Designing a nanobody against Tn3 resolvase

A methionine on a surface helix sits at the centre of our site, with acidic and basic side chains all around it. It belongs to the resolvase of the bacterial transposon Tn3, an enzyme of site-specific DNA recombination, and our binder is a nanobody of 122 residues. Every structure here is predicted by computer, and every outcome is calculated from the modelled interface rather than measured.

Here is the target: MRLFGYARVSTSQQSLDLQVRALKDAGVKANRIFTDKASGSSTDREGLDLLRMKVEEGDVILVKKLDRLGRDTADMIQLIKEFDAQGVAVRFIDDGISTDGDMGQMVVTALLQS

And here is the starting nanobody: QVQLVESGGGLVQAGGSLRLSCAASGFTGVELDMAWFRRAPGKEREFVAAINSIDGRLFYTDSVKGRFTISRDHAKNTVSLQMNSLRPEDTAVYYCAAKAYDYYTDRIPRYWGQGTRVTVSA

The two are predicted to dock like this:
Amino acid sequence: MRLFGYARVSTSQQSLDLQVRALKDAGVKANRIFTDKASGSSTDREGLDLLRMKVEEGDVILVKKLDRLGRDTADMIQLIKEFDAQGVAVRFIDDGISTDGDMGQMVVTALLQS
Amino acid sequence: QVQLVESGGGLVQAGGSLRLSCAASGFTGVELDMAWFRRAPGKEREFVAAINSIDGRLFYTDSVKGRFTISRDHAKNTVSLQMNSLRPEDTAVYYCAAKAYDYYTDRIPRYWGQGTRVTVSA
């Protein structure tokens, strides 16, 4: 099992640095942390795209909060489903949520109801 | 059944070039990416390069940028890796890989070739 990290902000470098620190504190190696900043479109996420290319079945992606993975509920659900179909779990540190196993289906259901 | 078959590996001196090719067949659903990974002796398999099959974007690990070029021939359904300025550190078994939707299981597995060995002598 390998740990990867993803962090995303619109403009604040201080917020990005805090997310990266949280990922390192959770045990993610620095070379396995991917970041995006000031994304103007849902399709222009170079850090996320490189992460998607590198992960393999059995890997875990750590994200600080739910809203750091995607821009809206539909985008987050799509990303979670794509990772699950590849055998890759996503864990949200602050929310205490993980998408693997039965918990993953519960997370998707909760997001659709919110 | 999905098959990925690599070719083009061999022995080359440092500073030389090799071109790897991978022929892909048997996908039941949409192909999402094609990639090259490598495994050096005693090390974990690592990502080298990829092409996104939907938008054509290219990705490289830092250690190969400017030296390796991934390309794709849609007509032949092949992906190639041009490797220039080879170093002894590039010595590894190189694996072709693809992520594709599998219609029968409704999942997106990563498929692997059997590998082709590249040896770069000092």

Numbering is sequential along each chain and follows no antibody scheme. That methionine is the target's Met53, and the binder surrounds it with Asp33 from CDR1 and Ala50, Asn52 and Phe59 from CDR2. Nearby, the binder's Arg57 pairs with target Asp49. CDR3 uses Lys99, Arg107, Ile108 and Arg110 to reach two stretches of the target, Arg52 to Val55 and Asp84 to Gln86, and several framework residues join in.

We compare each candidate with the reference, meaning the best design so far, beginning with this nanobody.

1. We begin with A50W/R57N/R107W, and the modelled interaction gets much weaker. In the reference, Ala50 lies against target Met53, Arg57 forms a salt bridge with target Asp49, and Arg107 hydrogen-bonds to the target backbone at Asp84 and Ala85. The candidate cannot be placed reliably, so its contacts are unknown. It adds two bulky rings and removes two positive charges, and we cannot divide the blame among the swaps.

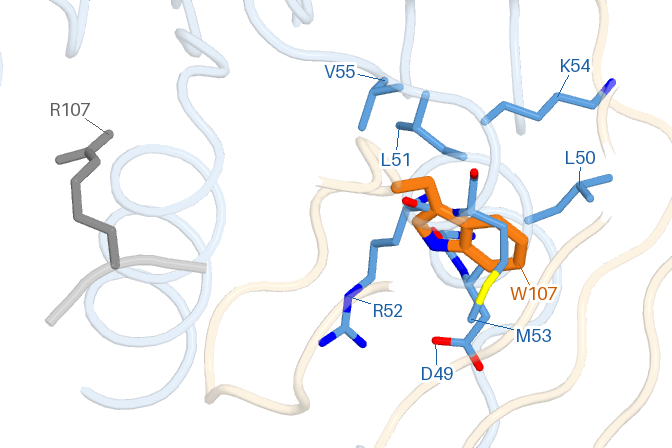
R107W is shown on the reference pose with target residues Leu48 to Val55, the old side chain in gray, the new one in orange and the target's residues in blue. In every panel, a dashed line is a polar contact in that particular model; only those that persist from model to model count as bonds in the text.

2. A50V on its own is strongly disfavored by the calculation. The alanine's methyl group, in CDR2, touches target Met53, whereas the valine version has no dependable pose. Valine is also hydrophobic, but it branches close to the backbone, so the likely reading is that there is very little room here.

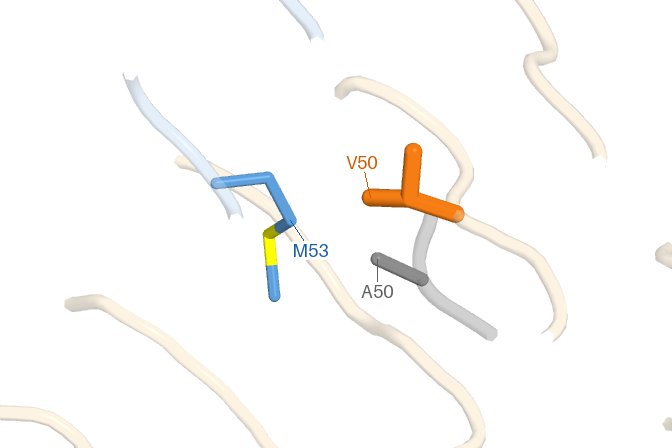
A50V is shown with target Met53.

3. Next comes R57Q, which is predicted to weaken binding. Glutamine can still form hydrogen bonds, but it lacks the charge that pairs this CDR2 arginine with target Asp49. The candidate's position is uncertain, so we can only infer that the missing salt bridge is the cost.

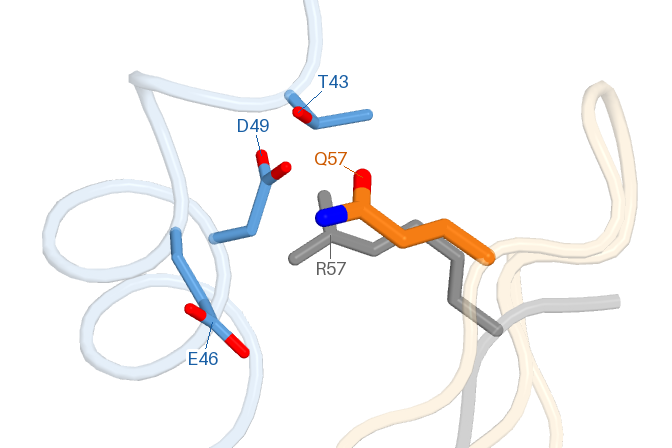
R57Q appears with target Thr43, Glu46 and Asp49.

4. With F59K, the modelled interaction gets weaker. The reference's CDR2 phenylalanine lies across Asp49, Leu50 and Met53 on the target helix, and the prediction cannot tell us where the lysine goes. A positive charge might seem welcome near an aspartate, but a thin, flexible chain probably covers the leucine and methionine less well than a flat ring.

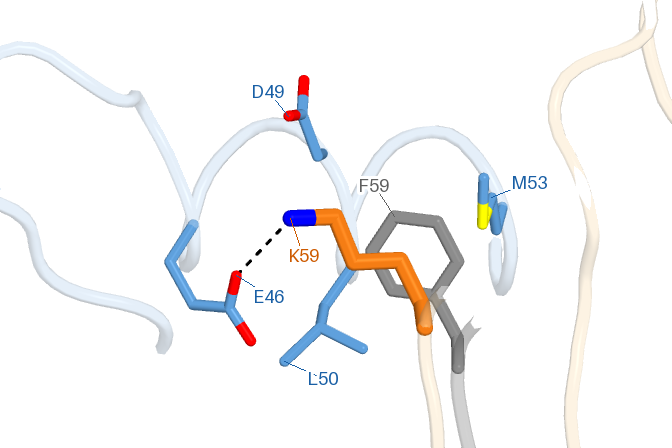
F59K is drawn with target Glu46, Asp49, Leu50 and Met53.

5. Moving to CDR3, R107M/I108Q/R110Y is predicted to weaken binding greatly. In the reference, Arg107 bonds to the backbone of target Asp84 and Ala85, and Arg110 to that of target Met53 and Val55. Between them, Ile108 rests on target Ala85 and Gln86, with a main-chain hydrogen bond to the alanine. No trustworthy complex emerges after the swaps. Losing the arginines' hydrogen-bond donors is a plausible cause, though no swap is isolated here.

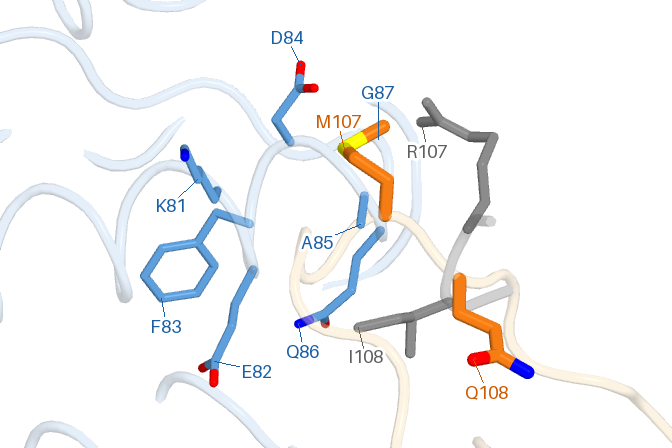
R107M and I108Q are laid onto the reference pose, with target residues Lys81 to Gly87.

6. The calculation heavily disfavors D33E/I108L. Both swaps are conservative: one lengthens the CDR1 acid that touches target Met53, and the other moves a branch in the side chain lying on target Ala85 and Gln86. Yet the nanobody no longer settles convincingly on the site. Exact shape may matter at one position or at both.

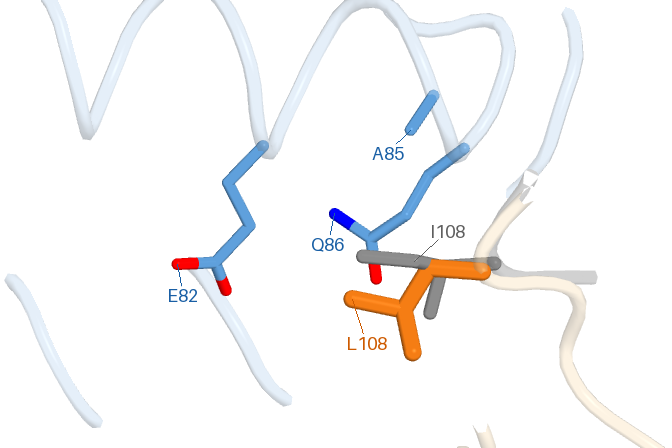
I108L is shown with target Glu82, Ala85 and Gln86.

7. For N52W/I108V/R110K, the modelled interaction is far weaker. A large ring replaces the CDR2 asparagine beside target Met53, and the side chain on target Ala85 and Gln86 gets shorter. Lysine keeps the charge of binder Arg110 but lacks the broad guanidinium group suited to bonding the backbone of both Met53 and Val55 on the target. With no reliable geometry, any of these could be responsible.

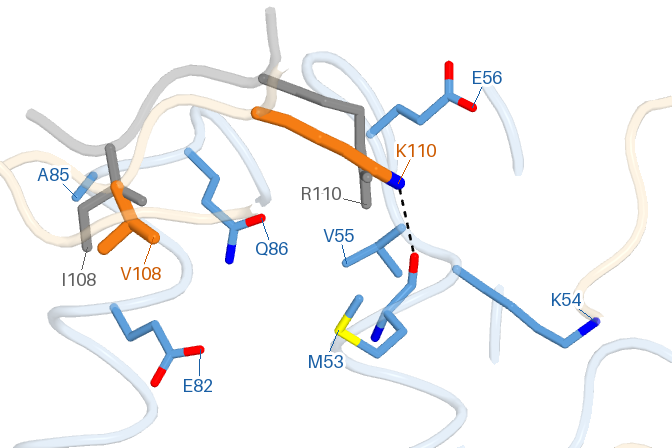
R110K and I108V appear with target Met53 to Glu56, Glu82, Ala85 and Gln86.

8. Now take T28G/N52R, which is predicted to strengthen binding and becomes the reference. The binder's new Arg52 keeps the asparagine's contact with target Met53 and adds a salt bridge to target Asp49. There are possible costs: it comes close to the like charge of the target's own Arg52, binder Asp33 leaves Met53, and binder Lys99 stops packing against target Gln86 while keeping its hydrogen bond. Position 28, in CDR1, makes no lasting contact before or after. The salt bridge is a tempting explanation, but the two swaps arrive together and go forward together.

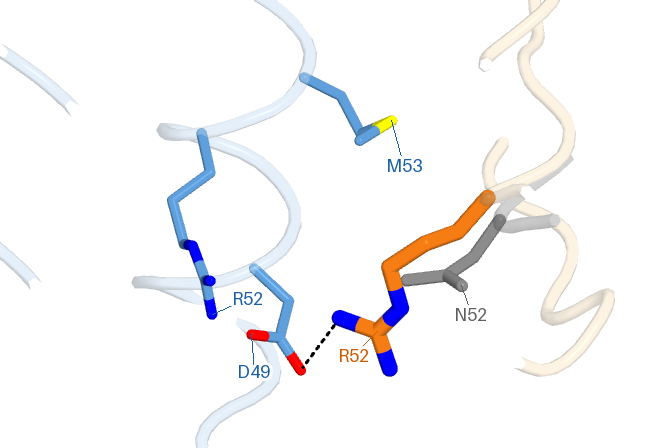
N52R is drawn with the target's Asp49, Arg52 and Met53.

9. R52N/K99A/R110N makes the modelled interaction much weaker. Returning to asparagine gives up the salt bridge to target Asp49. Alanine removes the CDR3 amine that bonds to target Gln86 and the backbone of target Arg52, and an asparagine at 110 probably falls short of the target backbone at Met53 and Val55. The pose is unresolved, and we cannot separate these losses.

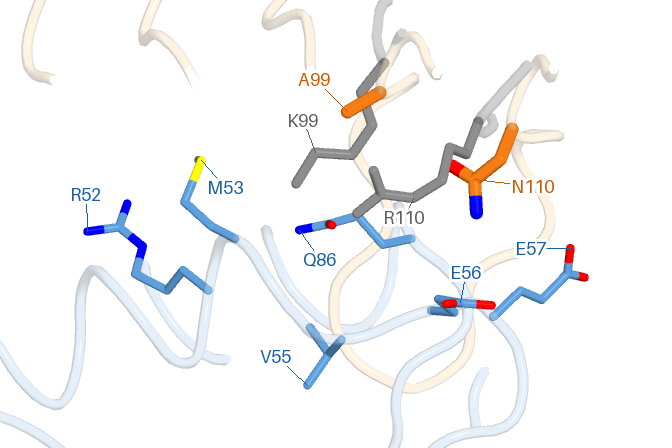
R110N and K99A are laid onto the reference pose, with target residues including Arg52, Met53, Val55 and Gln86.

10. The single swap R52H is predicted to weaken binding sharply. Histidine is shorter than arginine and mostly neutral, so it is unlikely both to lie along target Met53 and to pair with target Asp49. The model offers no firm placement, but the result suggests that the arginine itself matters to this reference.

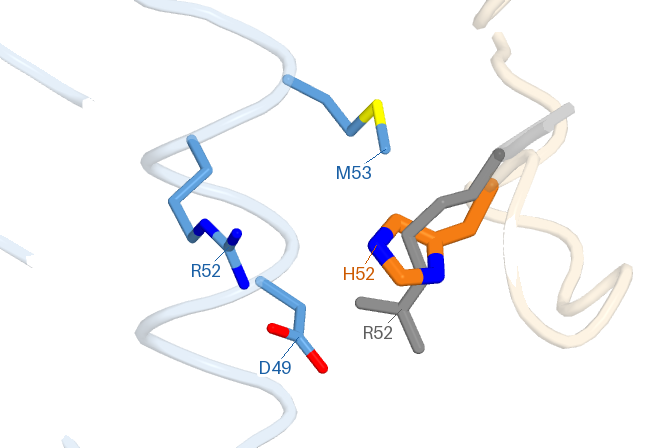
R52H is shown with the target's Asp49, Arg52 and Met53.

11. F59K/K99E/R107I is strongly disfavored by the calculation. It removes the ring over the target helix and turns a hydrogen-bond donor facing the backbone of target Arg52 into an acid. It also removes binder Arg107, which in this reference adds a salt bridge with target Asp84 to its backbone bonds. No credible arrangement is found, and all three swaps may contribute.

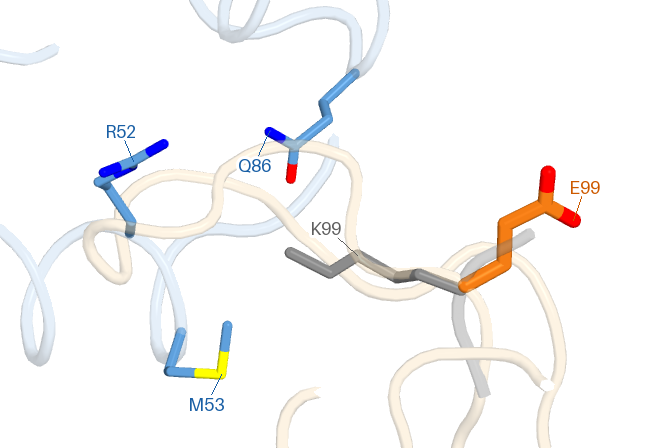
K99E is laid onto the reference pose, with target Arg52, Met53 and Gln86.

12. With R107M alone, the modelled interaction gets far weaker. Methionine could in principle still lean on target Ala85, but its side chain can neither donate hydrogen bonds to the backbone nor pair with target Asp84. We have no secure pose to inspect, so the inference is that this position needs arginine's charged tip.

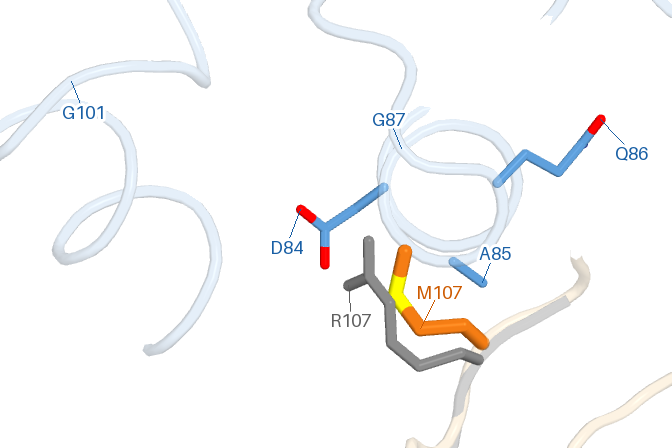
R107M appears with target Asp84 to Gly87 and Gly101.

13. The calculation disfavors R110S by a wide margin. The reference's arginine reaches from CDR3 to the backbone of target Met53 and Val55, and with serine the docking becomes uncertain. A short hydroxyl side chain probably cannot span that gap.

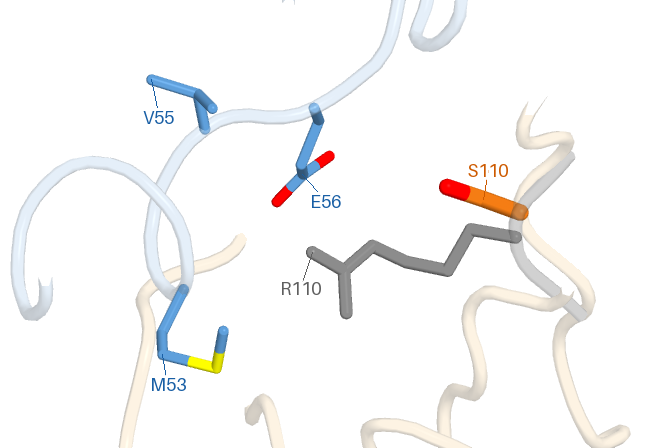
R110S is drawn with target Met53, Val55 and Glu56.

14. Back in CDR2, S53A is favored by the calculation, and we carry it into the reference. The swap simply removes a hydroxyl next to the binder's Arg52. Neither serine nor alanine touches the target consistently, so the contacts do not explain the gain. An effect on loop shape is possible, but that is conjecture.

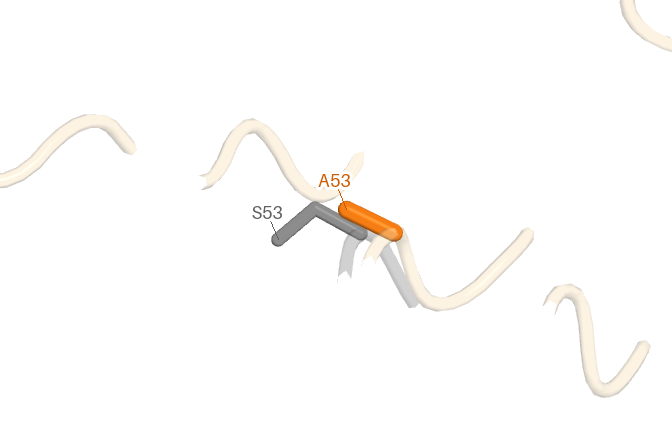
S53A is shown, with no target residue close enough to draw.

15. One position along, I54S leaves the modelled interaction essentially unchanged, and the reference keeps its isoleucine. Neither side chain holds a contact with the target, which may be why this CDR2 position accepts both a hydrophobic residue and a small polar one.

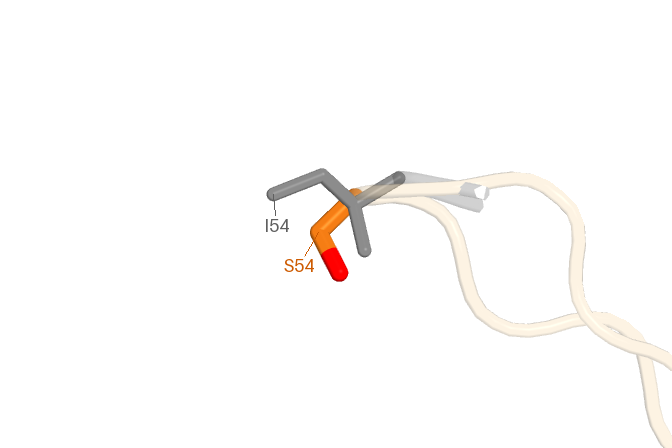
I54S appears without target residues, since none lies near enough.

16. R52Y is predicted to weaken binding greatly. Tyrosine might cover target Met53, but it cannot form the salt bridge to target Asp49, and the candidate finds no well-defined position. Charge may be only part of the story, since the starting design has a defined pose with a neutral asparagine here. Every candidate with a ring at this position fares poorly, which hints at a problem of shape too.

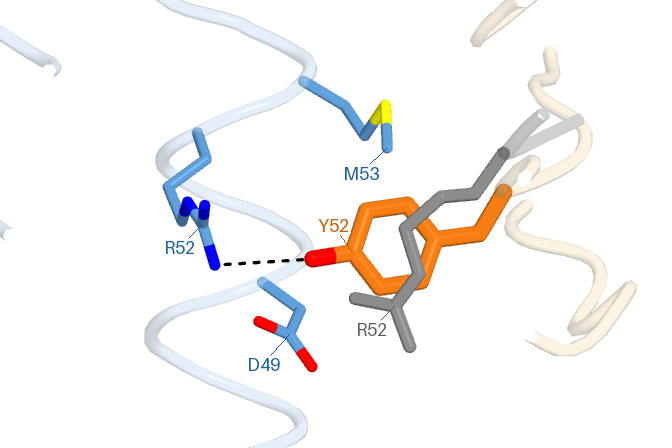
R52Y is drawn with the target's Asp49, Arg52 and Met53.

17. With E31I/L32P/I54S, the modelled interaction gets stronger, and all three swaps enter the reference. None of these positions engages the target steadily before or after, so the contacts offer no explanation. I54S alone makes little difference, which points toward the CDR1 pair or the combination. Proline may stiffen that loop, and dropping a glutamate may suit a site with several acids, but neither idea is tested separately.

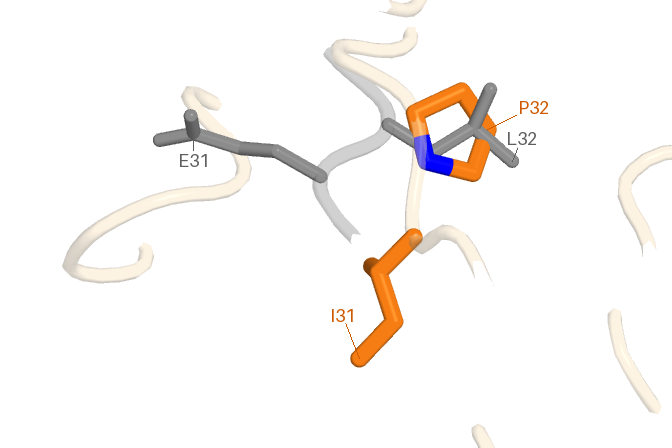
E31I and L32P are shown, with no target residue within drawing range.

That candidate is the best overall. It carries T28G/E31I/L32P/N52R/S53A/I54S and is predicted to bind far more strongly than the starting nanobody, although confidence in its modelled interface is only moderate.

Here is its sequence: QVQLVESGGGLVQAGGSLRLSCAASGFGGVIPDMAWFRRAPGKEREFVAAIRASDGRLFYTDSVKGRFTISRDHAKNTVSLQMNSLRPEDTAVYYCAAKAYDYYTDRIPRYWGQGTRVTVSA

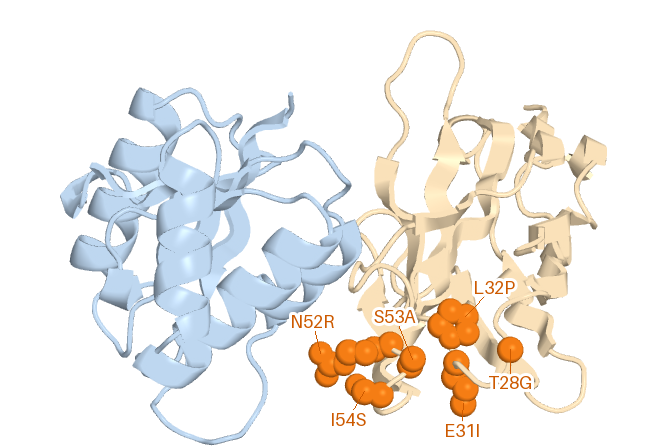
The whole final complex is shown with the target in pale blue, the binder in pale orange and the side chains that differ from the start as orange spheres.

So what does this target want from a binder? Around its Met53, the predictions favor a close fit, with a small alanine at binder position 50 and a phenylalanine ring at 59. Facing its Asp49, they favor arginines at binder positions 52 and 57, the first of which also lies along the methionine.

In CDR3, they favor long, positively charged hydrogen-bond donors: Arg107 for target Asp84 and Ala85, and Arg110 for the backbone of target Met53 and Val55. The binder's Lys99 and Ile108 look worth keeping too, though they are only ever changed alongside other residues. The framework contacts go untested: Glu44 pairs with target Arg32, Arg45 and Trp112 meet target Glu56, and Phe47 covers target Leu50, Met53 and Lys54.

The calculations argue against extra bulk at binder position 50, rings at 52, lysine at 59, and neutral replacements for the arginines at 52, 57, 107 and 110. They favor keeping that core intact and exploring the neighbouring CDR1 and CDR2 positions that make no steady contact with the target.